# Fitting a nanobody to ribosomal protein uL30

A small protein surface that mixes charged and nonpolar groups poses a problem of compromise. A binder has to cover the exposed hydrocarbon while leaving neighboring charges either paired or open to water. The target in this study, the bacterial large ribosomal subunit protein uL30, offered such a surface, with alanine, proline, isoleucine and methionine lying among lysine and arginine side chains.

Target sequence: MSEERRQDPVRKIRVQYYRSAIGRSKHQKRIIRSMGFTKLNQIIEQPDTPAIRGAIAKVPHLLRIVE

Starting nanobody sequence: EVQLVESGGGVVQPGGSLRLSCAASGFTFSKSLMSWVRQAPGKGPEWVSSIFPDPELALYADSVKGRFTISRDNSKNTLYLQMNSLRPEDTALYYCAKEDFRDPDNTYSSQGTLVTVSS

Folding the sequences together gives this model.
């Protein structure tokens, strides 16, 4: 049996694109763009889920969680 | 209505392989970030893998990299996880999730399918 939706809204975390992807691999640049970042130092609110935290942890030199 | 239905779990010996499937409906699958998450008994959820709308953009947890492969088939609205070289520590409830980076309230997950790796 599957669920269509989680019961409660997920908690949110603030993620900052704090270091430029200039000079980084195409793969890393695509991660930054696909996560919605368009300019350096931008902060985007994202769901606090294991999947999102795992994705951020793959580029810790470019993205960080801020308060 | 968003639905995620997973299958393919079961009991397998160490070193074995399983392929999990997650059939999706109720949203535009081809434009969604899809993930596999697992939860071992008595532990919190652990991210396993994610695949972006671009199927070549896939990410893996270090604990599964080289052994697991995430893929998607947009013509069938189906997400896959190929699990090879399974170990007892891979034992967990595996579920798929639809994520939305811009709207956290659009995150959905399936009920899960149990994978047991034991001799």

All structures and effects on binding were computed, and none was tested by experiment. Residues are numbered sequentially along each chain, not by an antibody convention.

In the starting model, the binder's W47 lay across the target helix bearing P50, A51, G54 and K58. The binder's F52 and L57 met another helix, around the target's S34 and I31, while its P104 rested on the target's strands. Salt bridges joined the binder's D54 and D62 to the target's R30 and K58, respectively. Each step introduced one mutation into the running best, initially this nanobody.

## Step 1. L59Y

For this binder, L59Y was predicted to hinder binding. The leucine had rested against the target's helical A55 and K58, whereas the tyrosine variant could not be placed reliably. A broad phenol ring may have been a poor substitute for a branched aliphatic group there. Leucine was retained.

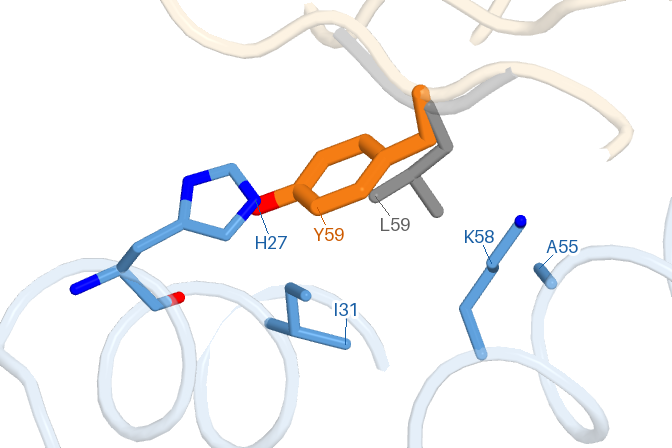
L59Y overlaid on the earlier pose, with the old side chain in gray, the new one in orange, and target residues H27, I31, A55 and K58 in blue. Throughout, dashed lines are the polar contacts of just the one model drawn; some don't hold up in repeat predictions, and the text doesn't count them.

## Step 2. F101L

The binder with F101L was a predicted hit comparable to the running best. Phenylalanine had reached the target's M35, Q46 and I52. Leucine preserved nonpolar character in a smaller volume, but its pose was too uncertain to show whether it took over those contacts. The mutation was not adopted.

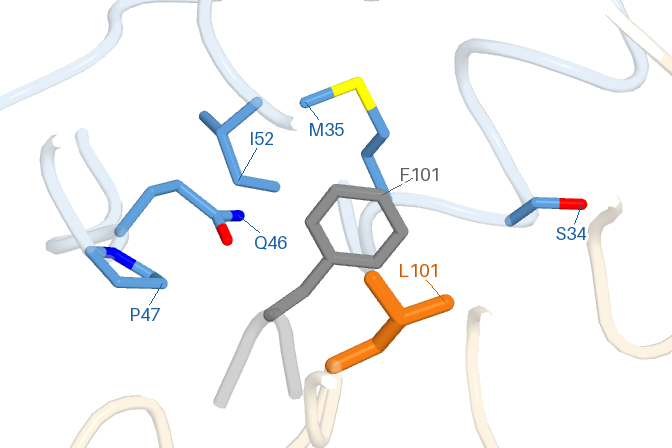
F101L among target residues S34, M35, Q46, P47 and I52.

## Step 3. R102G

Given R102G, the model expected essentially unaltered binding. Arginine had only grazed the target's loop residue G36, and glycine formed a backbone hydrogen bond to the target's Q46. Meanwhile, the binder's E99 and Q111 lost their packing against the target's A51 and E3. Gain and loss may have canceled, and arginine stayed.

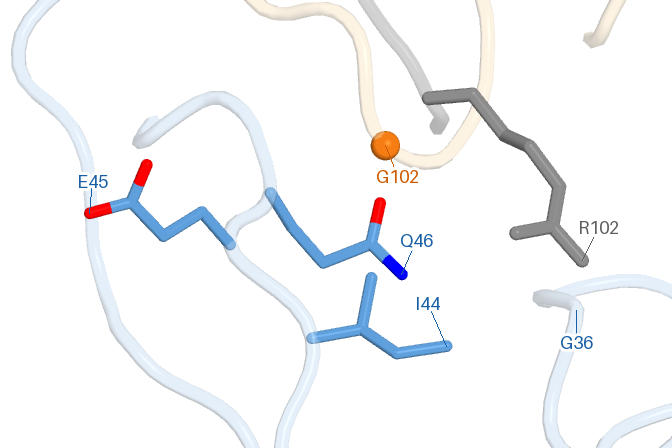
R102G beside target residues G36, I44, E45 and Q46.

## Step 4. P104L

With P104L in the binder, the complex was predicted to be about as stable as before. Proline had covered the target's strand residues K12, Q46 and P47. Leucine kept these contacts and extended to the target's E45, while the binder's Q111 parted from the target's E3. The longer reach brought no evident advantage, so proline remained.

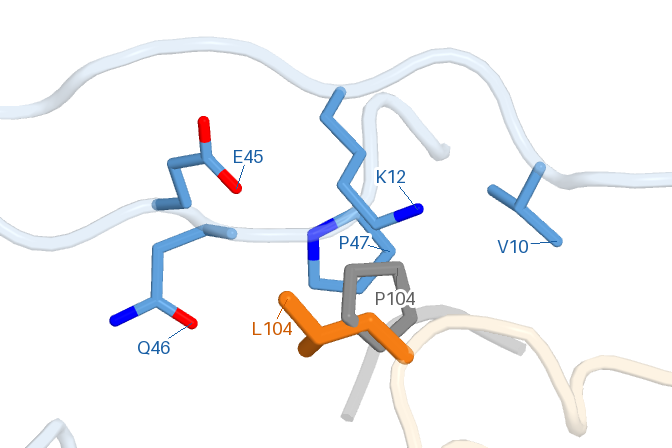
P104L with target residues V10, K12, E45, Q46 and P47.

## Step 5. P104R

For this binder, P104R was computed to be roughly binding-neutral. A compact ring against the target's K12, Q46 and P47 gave way to a flexible cation with no dependable modeled position. The contacts did not explain this tolerance, and the running best was unchanged.

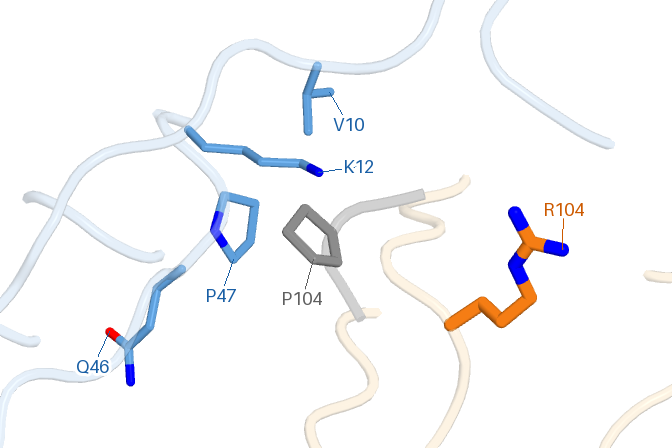
P104R overlaid on the earlier pose, near target residues V10, K12, Q46 and P47.

## Step 6. L59K

The binder with L59K emerged as a weaker predicted hit than the running best and was discarded. Leucine's contacts with the target's A55 and K58 were replaced by an uncertain pose. Repulsion from K58 may have contributed, but because uncharged tyrosine had also fared worse, the loss of leucine's nonpolar fit was the simpler inference.

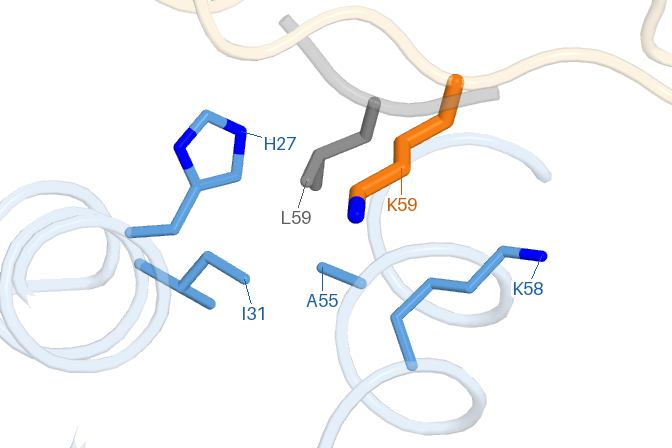
L59K beside target residues H27, I31, A55 and K58.

## Step 7. T107F

Given T107F, the model expected little change in binding. Threonine had made only glancing contact with the target's R6, P47 and T49. Phenylalanine offered more nonpolar surface, but no trustworthy placement emerged to show it being buried. The mutation was left behind.

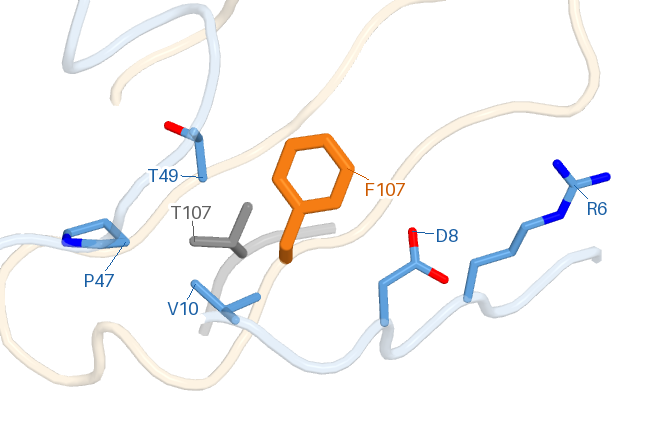
T107F with target residues R6, D8, V10, P47 and T49.

## Step 8. T107E

Once the binder acquired T107E, the complex was predicted to be less stable. Threonine had skimmed the target's R6, P47 and T49, and the glutamate variant had no well-defined pose. The cost of desolvating a carboxylate beside P47 may have outweighed any attraction to R6. Glutamate was not kept.

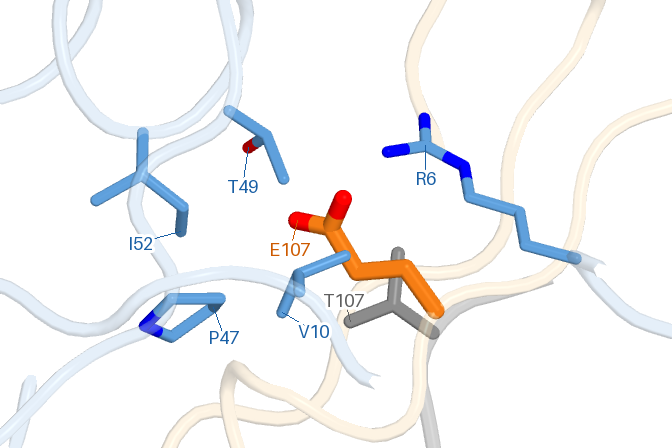
T107E overlaid on the earlier pose, near target residues R6, P47 and T49.

## Step 9. T107V

For this binder, T107V was predicted to help binding, and the variant became the running best. Valine settled against the target's P47, which threonine had merely brushed, although the binder's L57 and Q111 lost contact with the target's H27 and E3.

Valine has nearly the shape of threonine, with a methyl group in place of the hydroxyl. Taken with the phenylalanine and glutamate results, this suggested a preference for a group that was both compact and nonpolar.

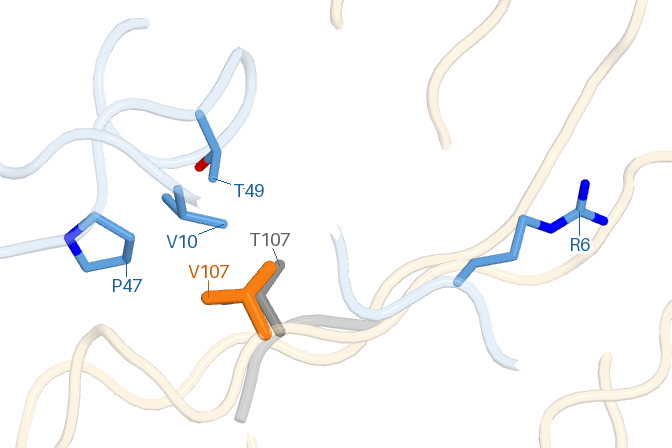
T107V beside target residues R6, V10, P47 and T49.

## Step 10. N106G

The binder with N106G was a stronger predicted hit than the running best, and the mutation was carried forward with T107V. Neither asparagine nor glycine touched the target consistently. Elsewhere, the binder's R102 gained packing against the target's strand residue I44, while the binder's E99 and F101 lost packing against the target's T49 and Q46. Glycine permits unusual backbone angles, so the benefit may have come indirectly, from a resettling of the binder's loop.

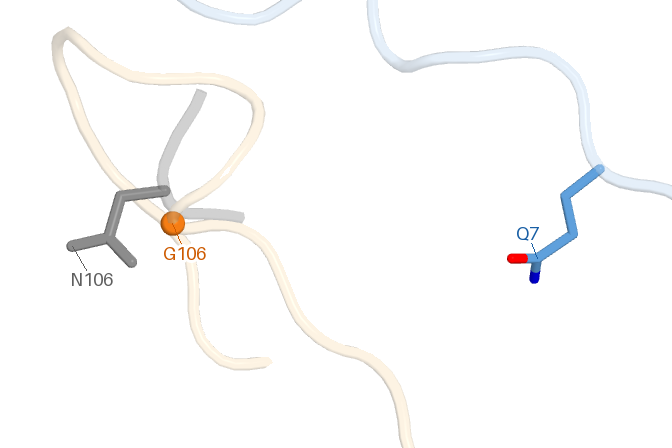
N106G shown with target residue Q7.

## Step 11. P104R

Given P104R in this background, the model expected greatly diminished binding. Proline now lay against the target's V10, K12 and P47, and the arginine variant again could not be positioned with confidence. The same mutation had been neutral in step 5, suggesting that the loop carrying G106 and V107 depended more on proline's rigidity or fit. Proline was retained.

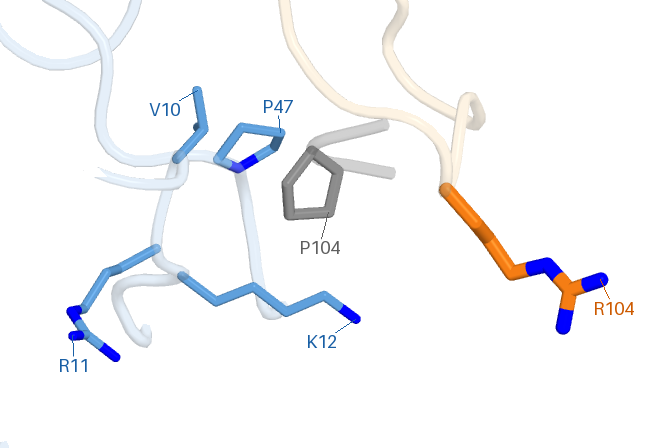
P104R overlaid on the earlier pose, near target residues V10, R11, K12 and P47.

## Step 12. F101L

With F101L added to the binder, the complex was predicted to be far more stable, and the mutation was kept. Phenylalanine had contacted the target's S34, M35 and I52, whereas leucine engaged only M35. A salt bridge between the binder's E56 and the target's R30 also disappeared.

These losses did not explain so large a gain. Since F101L had been neutral in step 2, the smaller side chain perhaps fitted better only after the changes at binder positions 106 and 107.

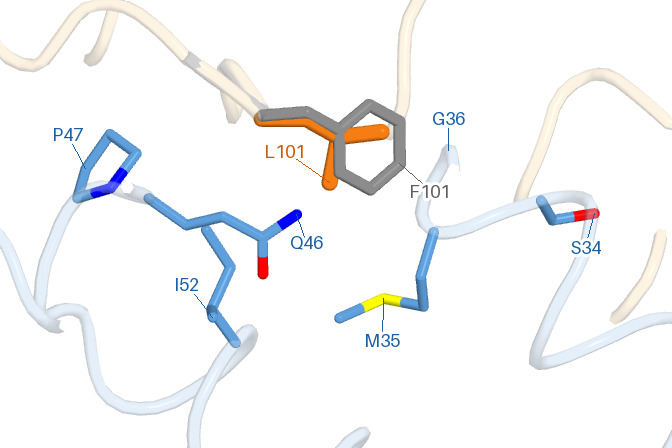
F101L among target residues S34, M35, G36 and I52.

## Step 13. S35F

For this binder, S35F was predicted to hinder binding severely and was rejected. Serine had scarcely reached the target's A51. Phenylalanine pressed against it, as did the binder's L33, but the binder's W47 and E99 lost their hold on that alanine, and its L101 left the target's M35. New contacts from the binder's E56 and L59 to the target's R30 and K58 did not compensate. The ring probably crowded an already close-fitting region.

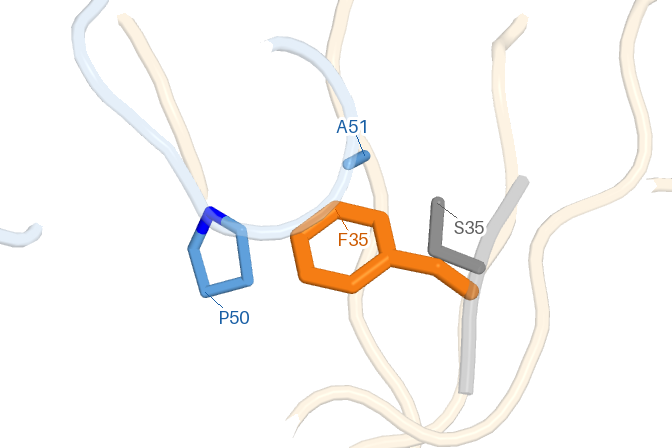
S35F beside target residues P50 and A51.

## Step 14. D100E

The binder with D100E was a far weaker predicted hit than the running best, so aspartate stayed. Aspartate had lightly touched the target's P47 and I52, and glutamate brushed only P47. The binder's V37 and E99 lost packing against the target's P50 and A51, although its E56 regained the target's R30 and its E99 leaned against the target's T49. With the charge unchanged, the extra methylene may have disturbed the loop's shape, since the slight direct contacts explained little.

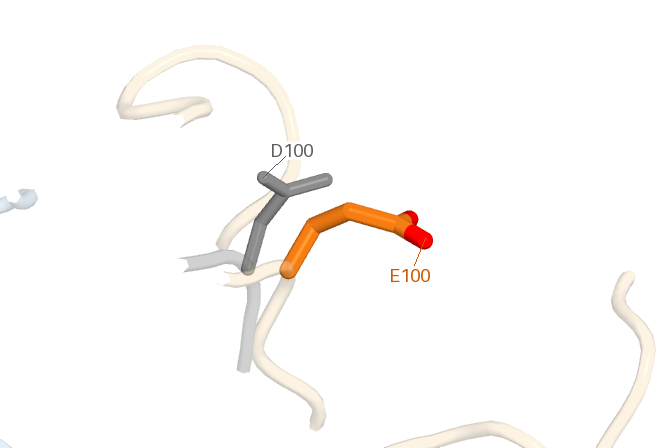
D100E, with no target residue close enough to be drawn.

## Step 15. F52Y

Given F52Y, the model expected improved binding, and tyrosine entered the running best. Phenylalanine had lain against the target's helical S34 and M35, and tyrosine kept only S34. Its hydroxyl may have suited this partly polar setting while the ring preserved the packing, but no new hydrogen bond to the target appeared, and the cause remained uncertain.

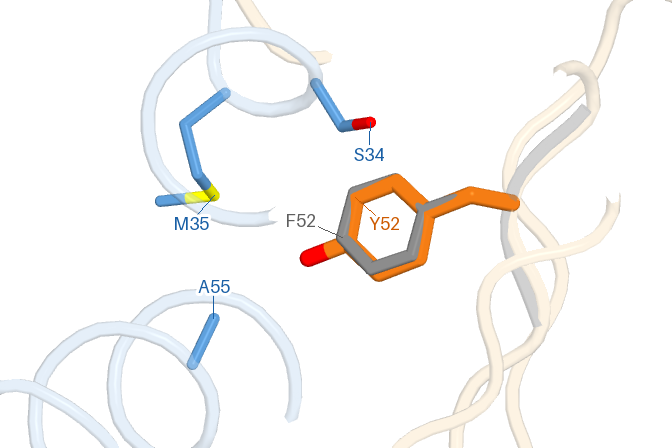
F52Y with target residues S34, M35 and A55.

## Step 16. L57I

Once the binder acquired L57I, the complex was predicted to be far less stable. Leucine had rested on the target's R30 and I31, whereas isoleucine met S34 instead. The binder's V37 also lost the target's P50, while its Y108 gained the target's R5. Moving the branch point nearer the backbone apparently changed how the binder sat on the helices, despite the similar hydrophobicity. Leucine remained.

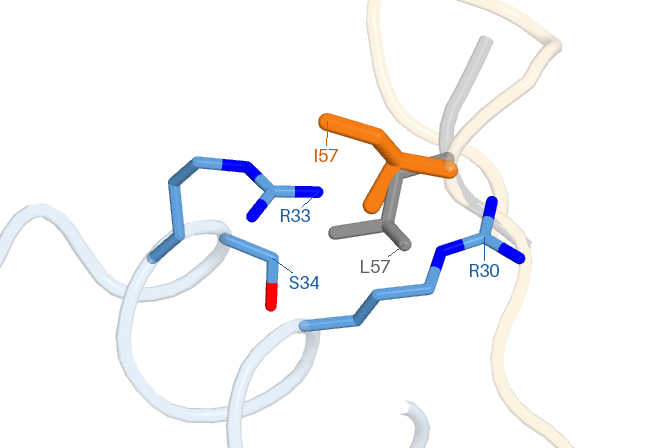
L57I, with the old binder overlaid on the new pose, near target residues R30, R33 and S34.

## Step 17. S50F

For this binder, S50F was computed to impair binding greatly. Serine had made marginal contact with the target's A51, and phenylalanine lay against both A51 and A55. The added contacts did not account for the decline, but the resemblance to S35F suggested too little room for a ring opposite this helix. Serine was kept.

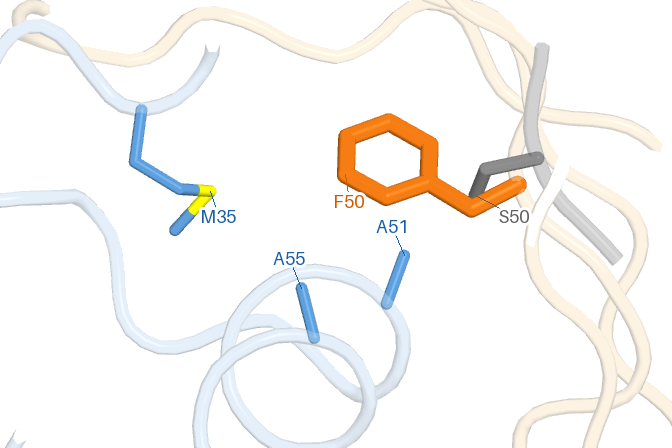
S50F beside target residues M35, A51 and A55.

## Step 18. Y52A

The binder with Y52A was a much weaker predicted hit than the running best and was set aside. Alanine removed the ring that had covered the target's S34, and the modeled pose became unreliable. Alongside step 15, this implied that the position benefited from aromatic bulk, with the hydroxyl as a refinement.

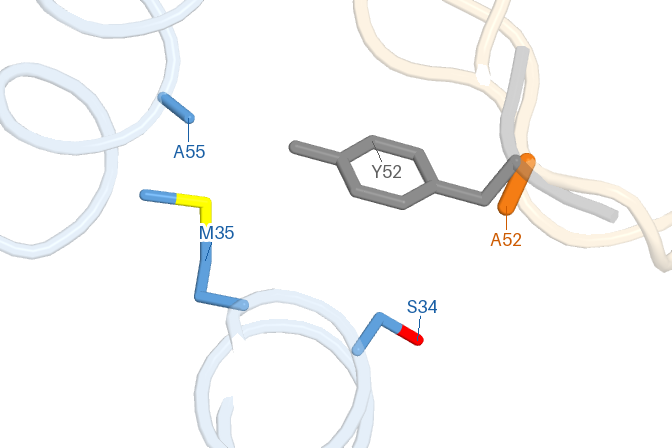
Y52A overlaid on the earlier pose, near target residues S34, M35 and A55.

## Step 19. P55G

Given P55G, the model expected binding to stay much the same. Proline had made no persistent contact with the target, and glycine only grazed the target's R30. Backbone rigidity seemed to matter little at this peripheral position, and the mutation was not adopted.

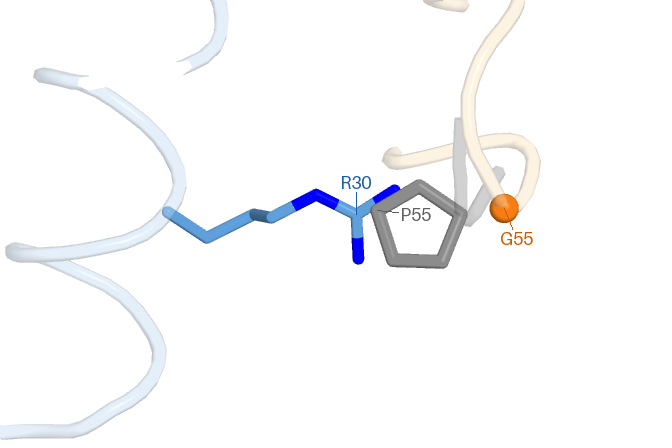
P55G shown with target residue R30.

## The resulting design

The overall best design combined T107V, N106G, F101L and F52Y. It was predicted to bind far better than the starting nanobody, and its interface was modeled with confidence.

Final nanobody sequence: EVQLVESGGGVVQPGGSLRLSCAASGFTFSKSLMSWVRQAPGKGPEWVSSIYPDPELALYADSVKGRFTISRDNSKNTLYLQMNSLRPEDTALYYCAKEDLRDPDGVYSSQGTLVTVSS

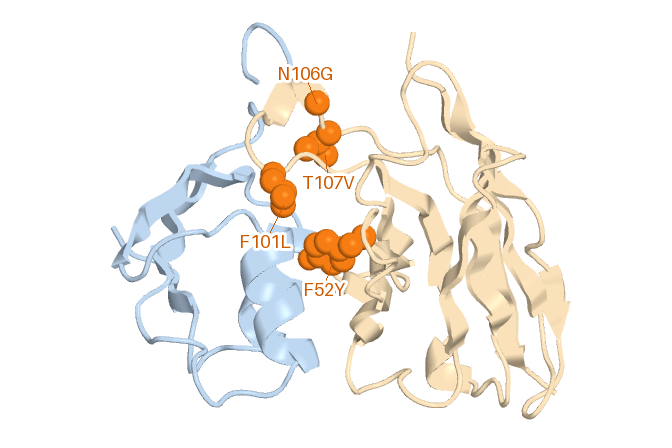
The whole final complex, with the target in pale blue, the binder in pale orange, and side chains that differ from the start as orange spheres.

## What the target asked of a binder

The predictions favored close nonpolar packing over the target's helices. The binder's V37 and W47 covered the region around the target's P50, and the binder's L57 and L59 spanned the target's R30, I31 and A55. Tyrosine was preferred at binder position 52, against the target's S34, and leucine at 101, against the target's M35, though only after the surrounding loop had changed. Polar contacts, present in the model but not probed by mutation, linked the binder's D62 and Y60 backbone to the target's K58, and the binder's E99 to the target's T49.

Toward the target's strands, the models favored proline at binder position 104 and a compact, nonpolar valine at 107, both against the target's P47, while the binder's R102 lay against the target's I44. Glycine at 106 and aspartate at 100 were preferred despite little direct contact, probably for their influence on the binder's loop.

The predictions argued against phenylalanine in place of the small serines at binder positions 35 and 50, tyrosine or lysine at 59, alanine at 52, glutamate at 107 and, in the remodeled loop, arginine at 104. Even the conservative L57I and D100E were strongly disfavored, suggesting that this surface called for side chains of a particular shape and length as well as suitable chemistry.